# Mutating a minibinder against a Caulobacteraceae cupin

The target is a cupin domain-containing protein from Caulobacteraceae: MIATRRIASMLIFNLGLALAATPVRAQNARAQSHRGFVTGADEDRTQAPTMLFGASRNTVKVSADDTEGRLSMFEYEGAVRGGPPLHVHDDQDEIFYVREGDYLFQLGDALHRLTAGDTIFLPRGVPHAFSQLSAAGRLVFMFTRAGDMEAFFRDQAAMGAGPPTPQAAQDLFSQHGMRIVGPPLPVE

The starting design is a 63-residue minibinder: MKPEDFYFFFMGPPEWKKEVIKLVVEEYKKSGNEEFKEVFEVYIKSAEDKKKARKYAEKLLKE

Backbone model:
């Protein structure tokens, strides 16, 4: 609850100590997330969608800021076959819901074929990967705890269309609580 | 460097894969580390035309 505590911010006008006022718009955004909201089907909650690997649009549907870090939720519009290398999240469980397309998932040592309507739960500490088998696909996915995943996707998108150095790629994962532990899954 | 350092590149478009295999060949030639051969096999398995991918990797190794 964020009720009357905001009144103190109105007194920032004549202090011997410089205090930075929290902008009213930022406080209103927090209040709006407490009351709930709708993110439209084609919208990004942060209004800054990312293009992953120069081809596949990724949008935030519920931001970590909306849930005080408890959860974040995304939609991946897969425009290419394949997927990430085998990796581990140190402190995030991950859930995928297949909205469209055909996917191969690795969970630990097991392989699972998923299609529209299927859900997979990928616990922290367990290696996992996915491969989009169809030409197009859509995944809804979530992290709990949200962690630093929004920043991960922004940093990944900022690498641009050209390949990063191997060091930059490893830094991307390690700086966001992940480790690459094996190869990607095949596309067949 | 280790094989794991190069698997990120396989998340990207096809030109990333051709670029990464050149880098892997360079590391293999510099270090003699046979573990890099697993990246060659991943490259070949990930390709739409596996025979062409194998020829390309073999060509790079001979250069």
């Amino acid at each position: 609850m964020i009720a009357t505590r905001r009144i103190a911010s109105m007194l920032i006008f004549n202090l011997g100590l410089a205090l930075a006022a929290t902008p009213v718009r930022a406080q209103n955004a927090r209040a709006q997330s407490h009351r709930g909201f709708v993110t439209g089907a084609d919208e990004d909650r942060t209004q800054a969608p990312t293009m992953l690997f120069g081809a596949s649009r990724n949008t935030v549907k519920v931001s970590a800021d909306d849930t005080e870090g408890r959860l974040s939720m995304f939609e991946y519009e897969g425009a290419v076959r394949g997927g990430p290398p085998l990796h581990v999240h140190d402190d995030q469980d991950e859930i995928f819901y297949v909205r469209e397309g055909d996917y191969l998932f690795q969970l630990g040592d097991a392989l699972h074929r998923l299609t529209a309507g299927d859900t997979i739960f990928l616990p922290r500490g367990v290696p996992h990967a996915f491969s989009q088998l169809s030409a197009a696909g859509r995944l809804v996915f979530m992290f709990t705890r949200a962690g630093d995943m929004e920043a991960f996707f922004r940093d990944q998108a900022a690498m641009g269309a050209g390949p990063p150095t191997p060091q930059a790629a490893q830094d991307l994962f390690s700086q966001h609580g992940m480790r690459i532990v094996g190869p990607p899954l095949p596309v067949e | 460097m280790k094989p794991e350092d190069f698997y990120f590149f396989f998340m990207g478009p096809p030109e990333w894969k051709k670029e990464v295999i050149k880098l892997v060949v360079e590391e293999y030639k510099k270090s003699g580390n046979e573990e890099f051969k697993e990246v060659f096999e991943v490259y070949i398995k990930s390709a739409e035309d596996k025979k062409k991918a194998r020829k390309y990797a073999e060509k790079l190794l001979k250069e």

The site consists largely of proline-rich target loops around Pro84, Pro163 and Pro184, together with Phe53 and helical residues including Gln170 and Phe173. The binder meets it mainly through helix 1 and the start of helix 2. All structures and binding effects here are computed, and none has been tested experimentally. Each round mutates the incumbent, the best design so far, and is judged against it.

## 1. F9Q

The predicted affinity of the F9Q variant comes out ahead of the starting design. In helix 1, Phe9 lies along target residues Pro163 to Pro166. Gln9 trades that broad contact for a hydrogen bond to the Pro164 backbone. Proline-rich loops often leave carbonyls exposed, which may explain why an amide suits this spot. F9Q becomes the incumbent.

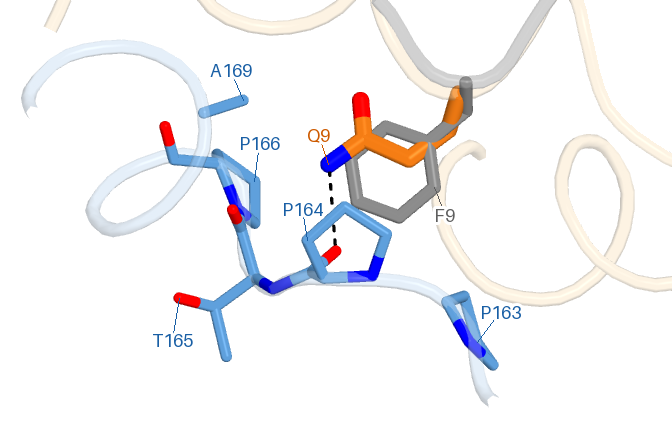
F9Q beside target Pro163 to Pro166, with the old side chain gray, the new one orange and target residues blue. Throughout, dashed lines are the polar contacts of just the one model drawn; the text counts only contacts that most of the models share.

## 2. Y7Q

Variant Y7Q is predicted to be strongly affinity-lowering. Tyr7, in helix 1, rests against target Gly182, Pro183 and Pro184. Gln7 only grazes the prolines, and the binder shifts position. Aromatic rings stack well against proline, so the flexible amide probably removes a support. Tyr7 stays.

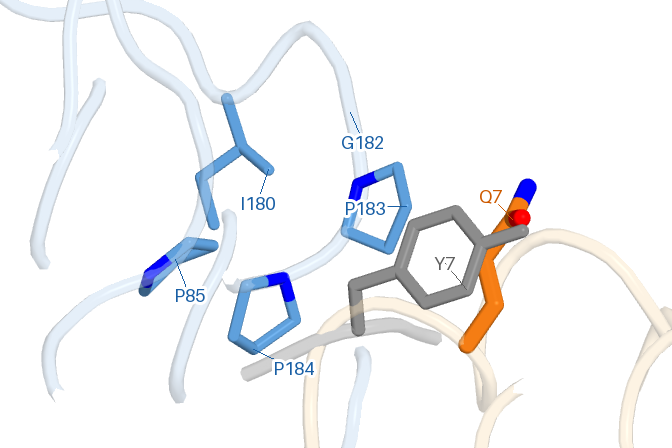
Y7Q near target Gly182, Pro183 and Pro184.

## 3. E4L

Per the model, E4L probably lowers affinity for the target. Glu4, early in helix 1, contacts target Ile180 and Val181, and Leu4 adds Gly182. However, binder Asp5, Phe8 and Phe10 lose packing against target Gln170, Ile180 and Pro184, respectively, which may outweigh the local gain. Glu4 is retained.

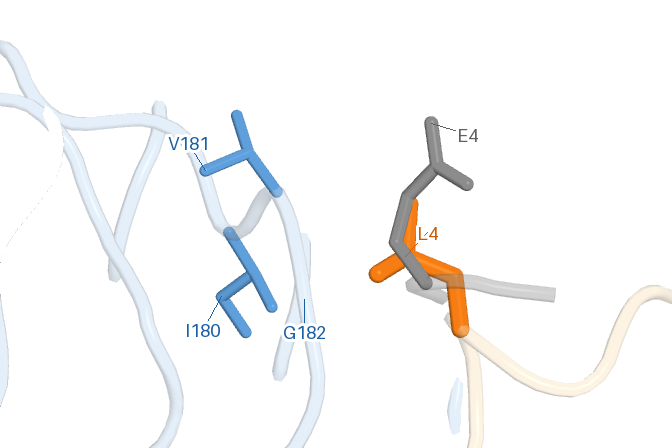
E4L next to target Ile180, Val181 and Gly182.

## 4. W16G

W16G is likely a large setback in modelled binding. Trp16, in helix 2, covers target Gly162, Pro163 and Pro164, whereas glycine leaves only a faint contact with Pro163. Losing the indole presumably uncovers this loop, and glycine may also loosen the helix. The mutation is discarded.

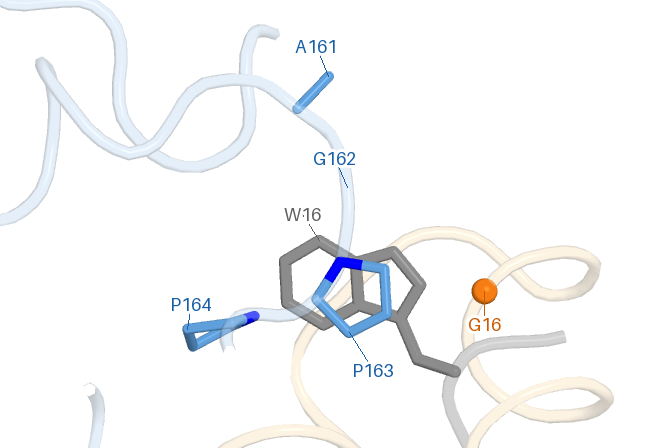
W16G at the target loop from Ala161 to Pro164.

## 5. W16N

For the binder carrying W16N, predicted association is strongly disfavored relative to the incumbent. Asn16 still reaches target Gly162 and Pro163 and hydrogen-bonds to the Ala161 backbone, but loses Pro164. A small polar group apparently cannot replace the broad face of the indole. Trp16 remains.

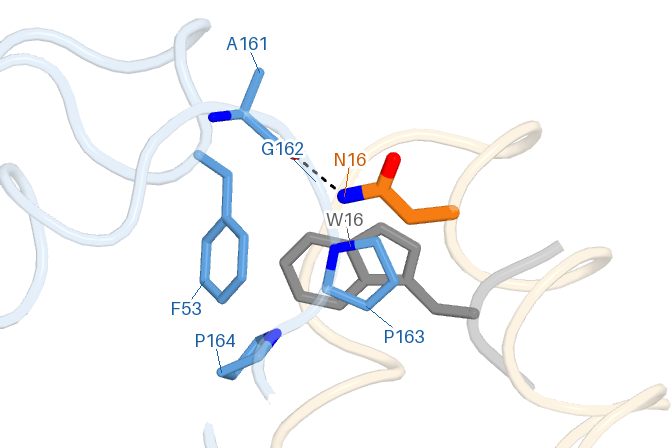
W16N with target Phe53 and Ala161 to Pro164.

## 6. M11S

The computed affinity of the M11S variant comes out ahead of the incumbent. Met11, in helix 1, presses against target Phe53, Pro84 and Pro85, which Ser11 merely brushes. Meanwhile, binder Phe8 gains target Pro85 and Tyr7 gains Ile180, although Asp5 loses its hydrogen bond to target Gln170. The smaller residue may let the neighboring rings settle more closely. The incumbent is now F9Q/M11S.

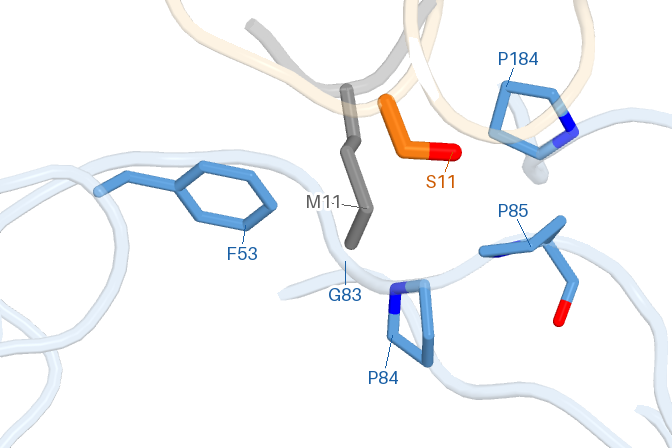
M11S near target Phe53, Gly83, Pro84 and Pro85.

## 7. W16R

Variant W16R is computed to be strongly affinity-lowering. In this incumbent, Trp16 spans target Phe53 and Ala161 to Pro164, hydrogen-bonding to the Ala161 backbone. Arg16 keeps only Phe53 and Pro163. Arginine is long, but its flexible, charged side chain seems a poor cover for an uncharged loop. It is not adopted.

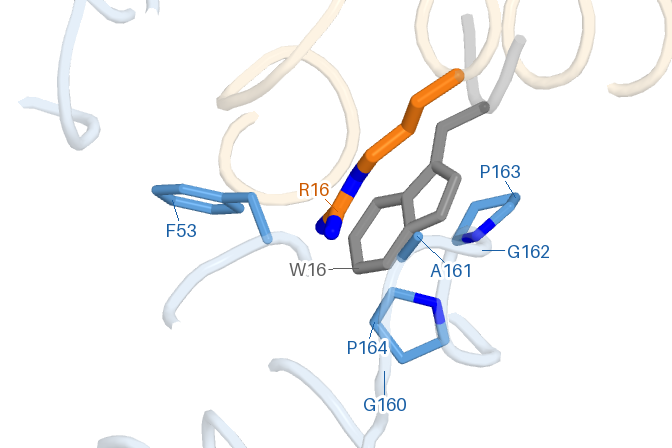
W16R beside target Phe53 and Gly160 to Pro164.

## 8. S46T

Per the model, S46T probably boosts affinity for the target. Ser46, in helix 3, has no lasting contact with the target, while Thr46 meets its Pro184. The added methyl group plausibly fills a small gap beside the proline ring while preserving the hydroxyl. F9Q/M11S/S46T becomes the incumbent.

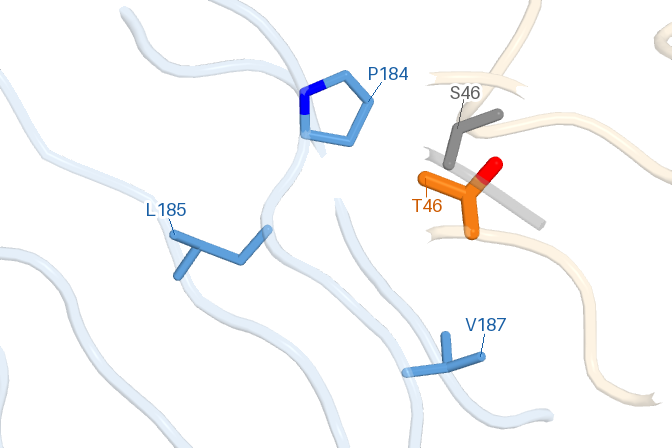
S46T near target Pro184, Leu185 and Val187.

## 9. W16R

With Thr46 present, W16R is again likely a large setback in predicted binding. Trp16 now hydrogen-bonds to the backbones of target Ala161 and Gly162. Arg16 loses both bonds and again touches only Phe53 and Pro163. The change in helix 3 does not appear to make the indole dispensable, and Trp16 stays.

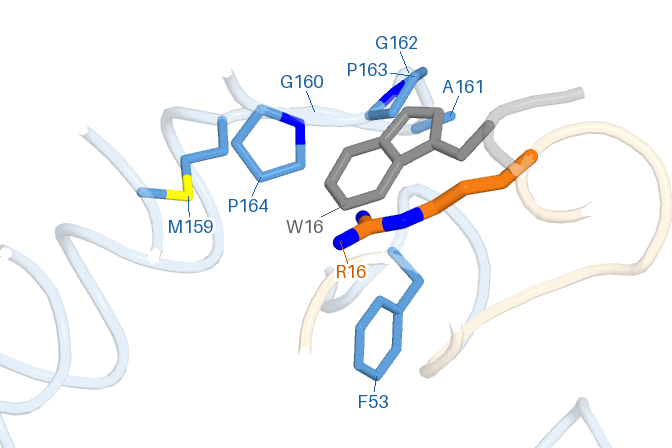
W16R with target Phe53 and Met159 to Pro164.

## 10. G12M

With G12M, modelled association is strongly disfavored relative to the incumbent. Gly12, in the loop after helix 1, scarcely reaches target Phe53. Met12 makes firm contact with that ring, but binder Phe8 and Trp16 both lose it. Methionine may displace better partners or strain a turn that needs glycine's flexibility. Gly12 is kept.

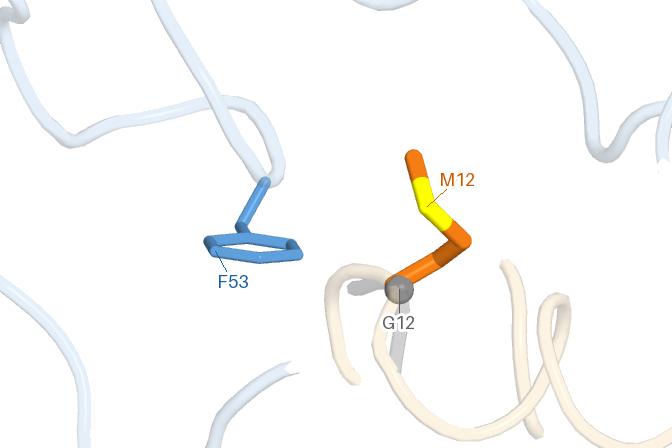
G12M beside target Phe53.

## 11. F8Y

The predicted affinity of the F8Y variant comes out about even with the incumbent. Phe8, in helix 1, occupies a largely hydrophobic pocket formed by target Phe53, Pro85, Gln156, Met159, Pro164, Ala169, Leu172 and Phe173. Tyr8 hydrogen-bonds to Gln156 but gives up Phe53 and Met159. The polar gain and nonpolar losses may cancel. The incumbent keeps Phe8.

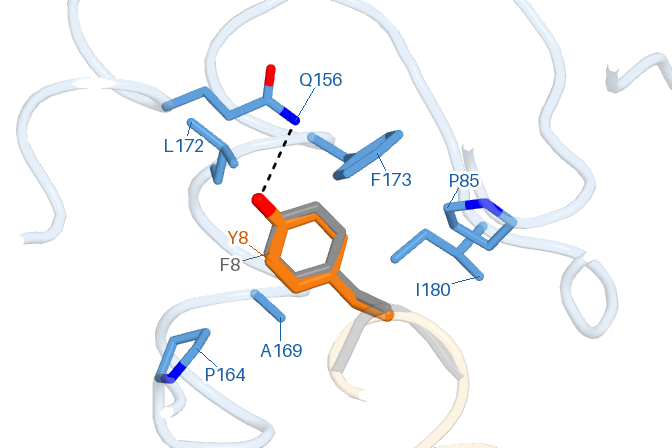
F8Y among target Pro85, Gln156, Pro164, Ala169, Leu172 and Phe173.

## 12. E48H

Variant E48H is predicted to be affinity-lowering. Glu48, in the loop after helix 3, lies against target Arg81. His48 adds a hydrogen bond to that arginine but removes a complementary negative charge. Binder Lys45 also loses target Pro186, and Lys50 loses its bond to the target Val187 backbone. These costs may exceed the gain, and Glu48 remains.

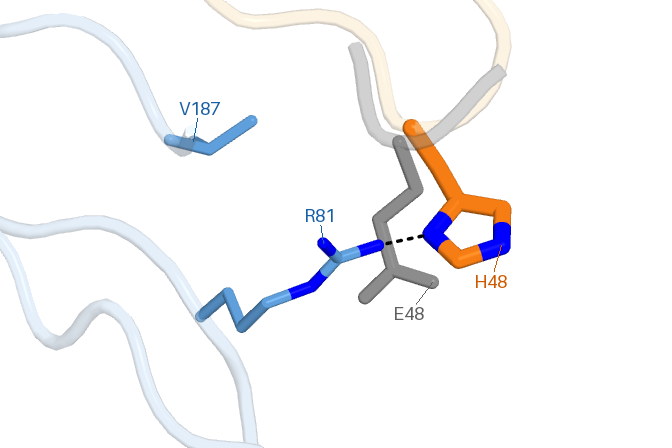
E48H with target Arg81 and Val187.

## 13. Y7L

Per the model, Y7L probably lowers affinity sharply. Leu7 touches the same target residues as Tyr7, namely Ile180, Gly182 and Pro183, so the contacts alone do not explain the result. Taken with Y7Q, it suggests that a flat aromatic ring matters more here than hydrophobicity alone. Tyr7 is retained.

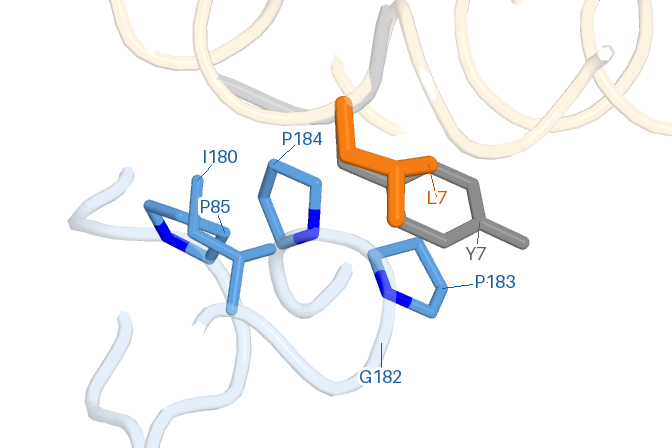
Y7L near target Ile180, Gly182 and Pro183.

## 14. T46Q

T46Q is likely a large setback in computed binding. Gln46 preserves threonine's contact with target Pro184 and adds a hydrogen bond to the Leu185 backbone. Elsewhere, binder Phe8 loses target Met159 and Ser11 loses Pro84. Serine may be too small for this gap and glutamine too long to fit without disturbing other contacts. Thr46 stays.

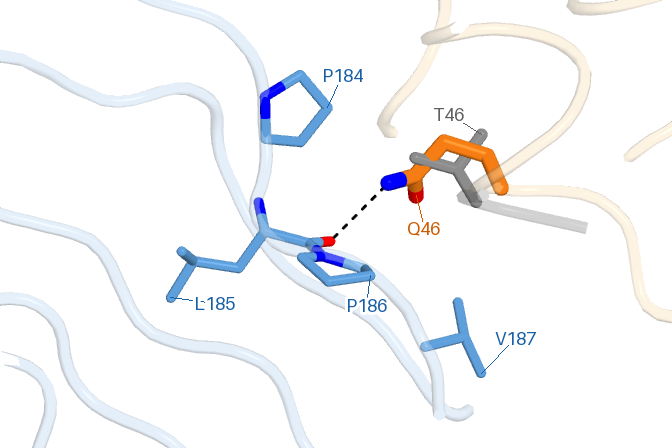
T46Q alongside target Pro184 to Val187.

## 15. K45D

For the binder carrying K45D, predicted association is strongly disfavored. Lys45, in helix 3, hydrogen-bonds to the target Pro184 backbone, lies against Pro186 and pairs its own backbone with that of Val187. Asp45 retains only a glancing contact with Val187. Short and negatively charged, aspartate can neither donate a side-chain hydrogen bond nor offer much nonpolar surface, which probably accounts for the loss. It is rejected.

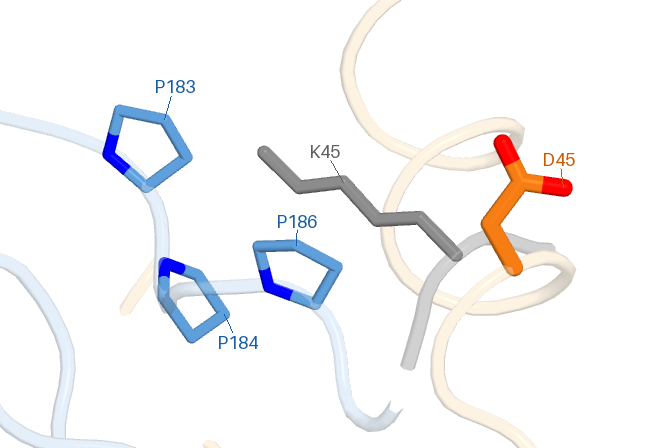
K45D near target Pro183, Pro184 and Pro186.

## 16. D5T

The modelled affinity of the D5T variant comes out far behind the incumbent. Asp5, in helix 1, contacts target Pro166 and hydrogen-bonds to Gln170. Thr5 touches both but lacks the bond, and contacts made by binder Ser11, Pro13 and Lys45 also lapse. The carboxylate may help position the helix against Gln170. Asp5 is kept.

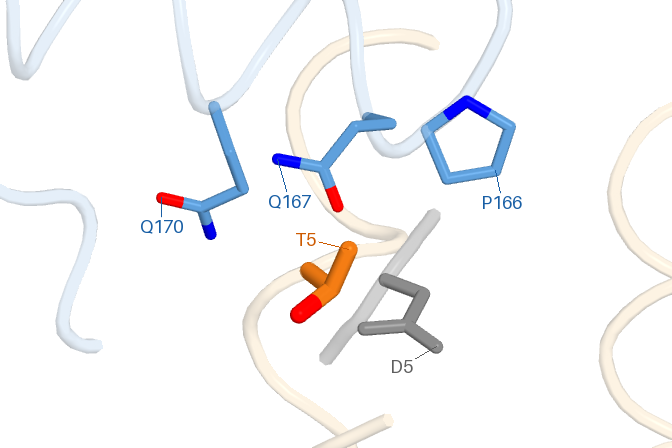
D5T with target Pro166, Gln167 and Gln170.

## 17. Y7R

Variant Y7R is predicted to be strongly affinity-lowering. Where Tyr7 rests on target Ile180, Gly182 and Pro183, Arg7 only skims Pro183 and Pro184. The binder shifts, and its Phe8 loses target Phe53, Pro85 and Gln156. As with glutamine, a flexible polar chain seems unable to brace helix 1. The incumbent is unchanged.

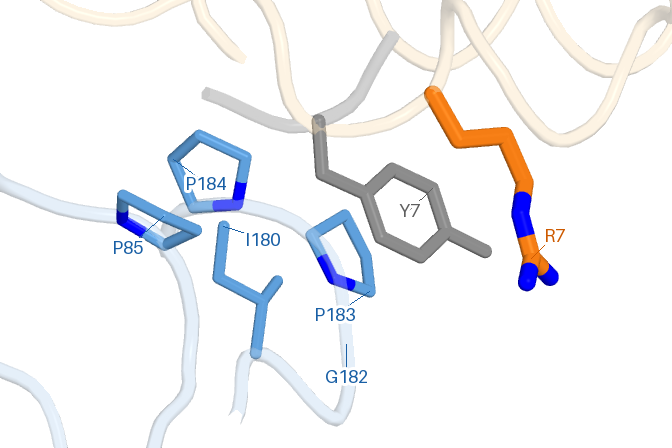
Y7R near target Ile180 and Gly182 to Pro184.

## What the target favors

The best design is F9Q/M11S/S46T: MKPEDFYFQFSGPPEWKKEVIKLVVEEYKKSGNEEFKEVFEVYIKTAEDKKKARKYAEKLLKE

It is predicted to bind far better than the starting design, with a confidently modelled interface.

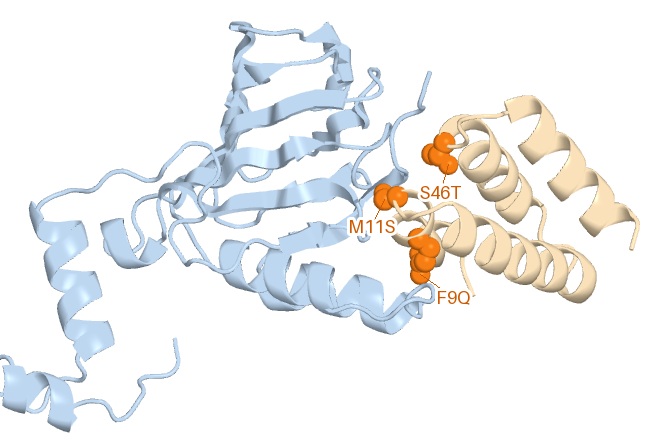
The final complex, with the target pale blue, the binder pale orange and side chains that differ from the start as orange spheres.

The predictions favor an aromatic core on the binder: Tyr7 against target Pro183, phenylalanine or tyrosine at position 8 in the hydrophobic pocket, and Trp16 across the target's Gly162 to Pro164 loop. Around it, they favor well-placed hydrogen bonds, from Asp5 to target Gln170 and from Gln9 and Lys45 to the target backbone. Compact residues suit the close approaches: Ser11, which bonds to the target Gly83 backbone in the final model, Gly12 beside target Phe53, and Thr46 against target Pro184. Glutamate is preferred to leucine at binder position 4 and to histidine at 48.

The models argue against nonaromatic replacements at binder positions 7 and 16, long side chains at 11, 12 and 46, and aspartate at 45. They also caution against adding a contact or hydrogen bond at the expense of those the neighboring residues already make.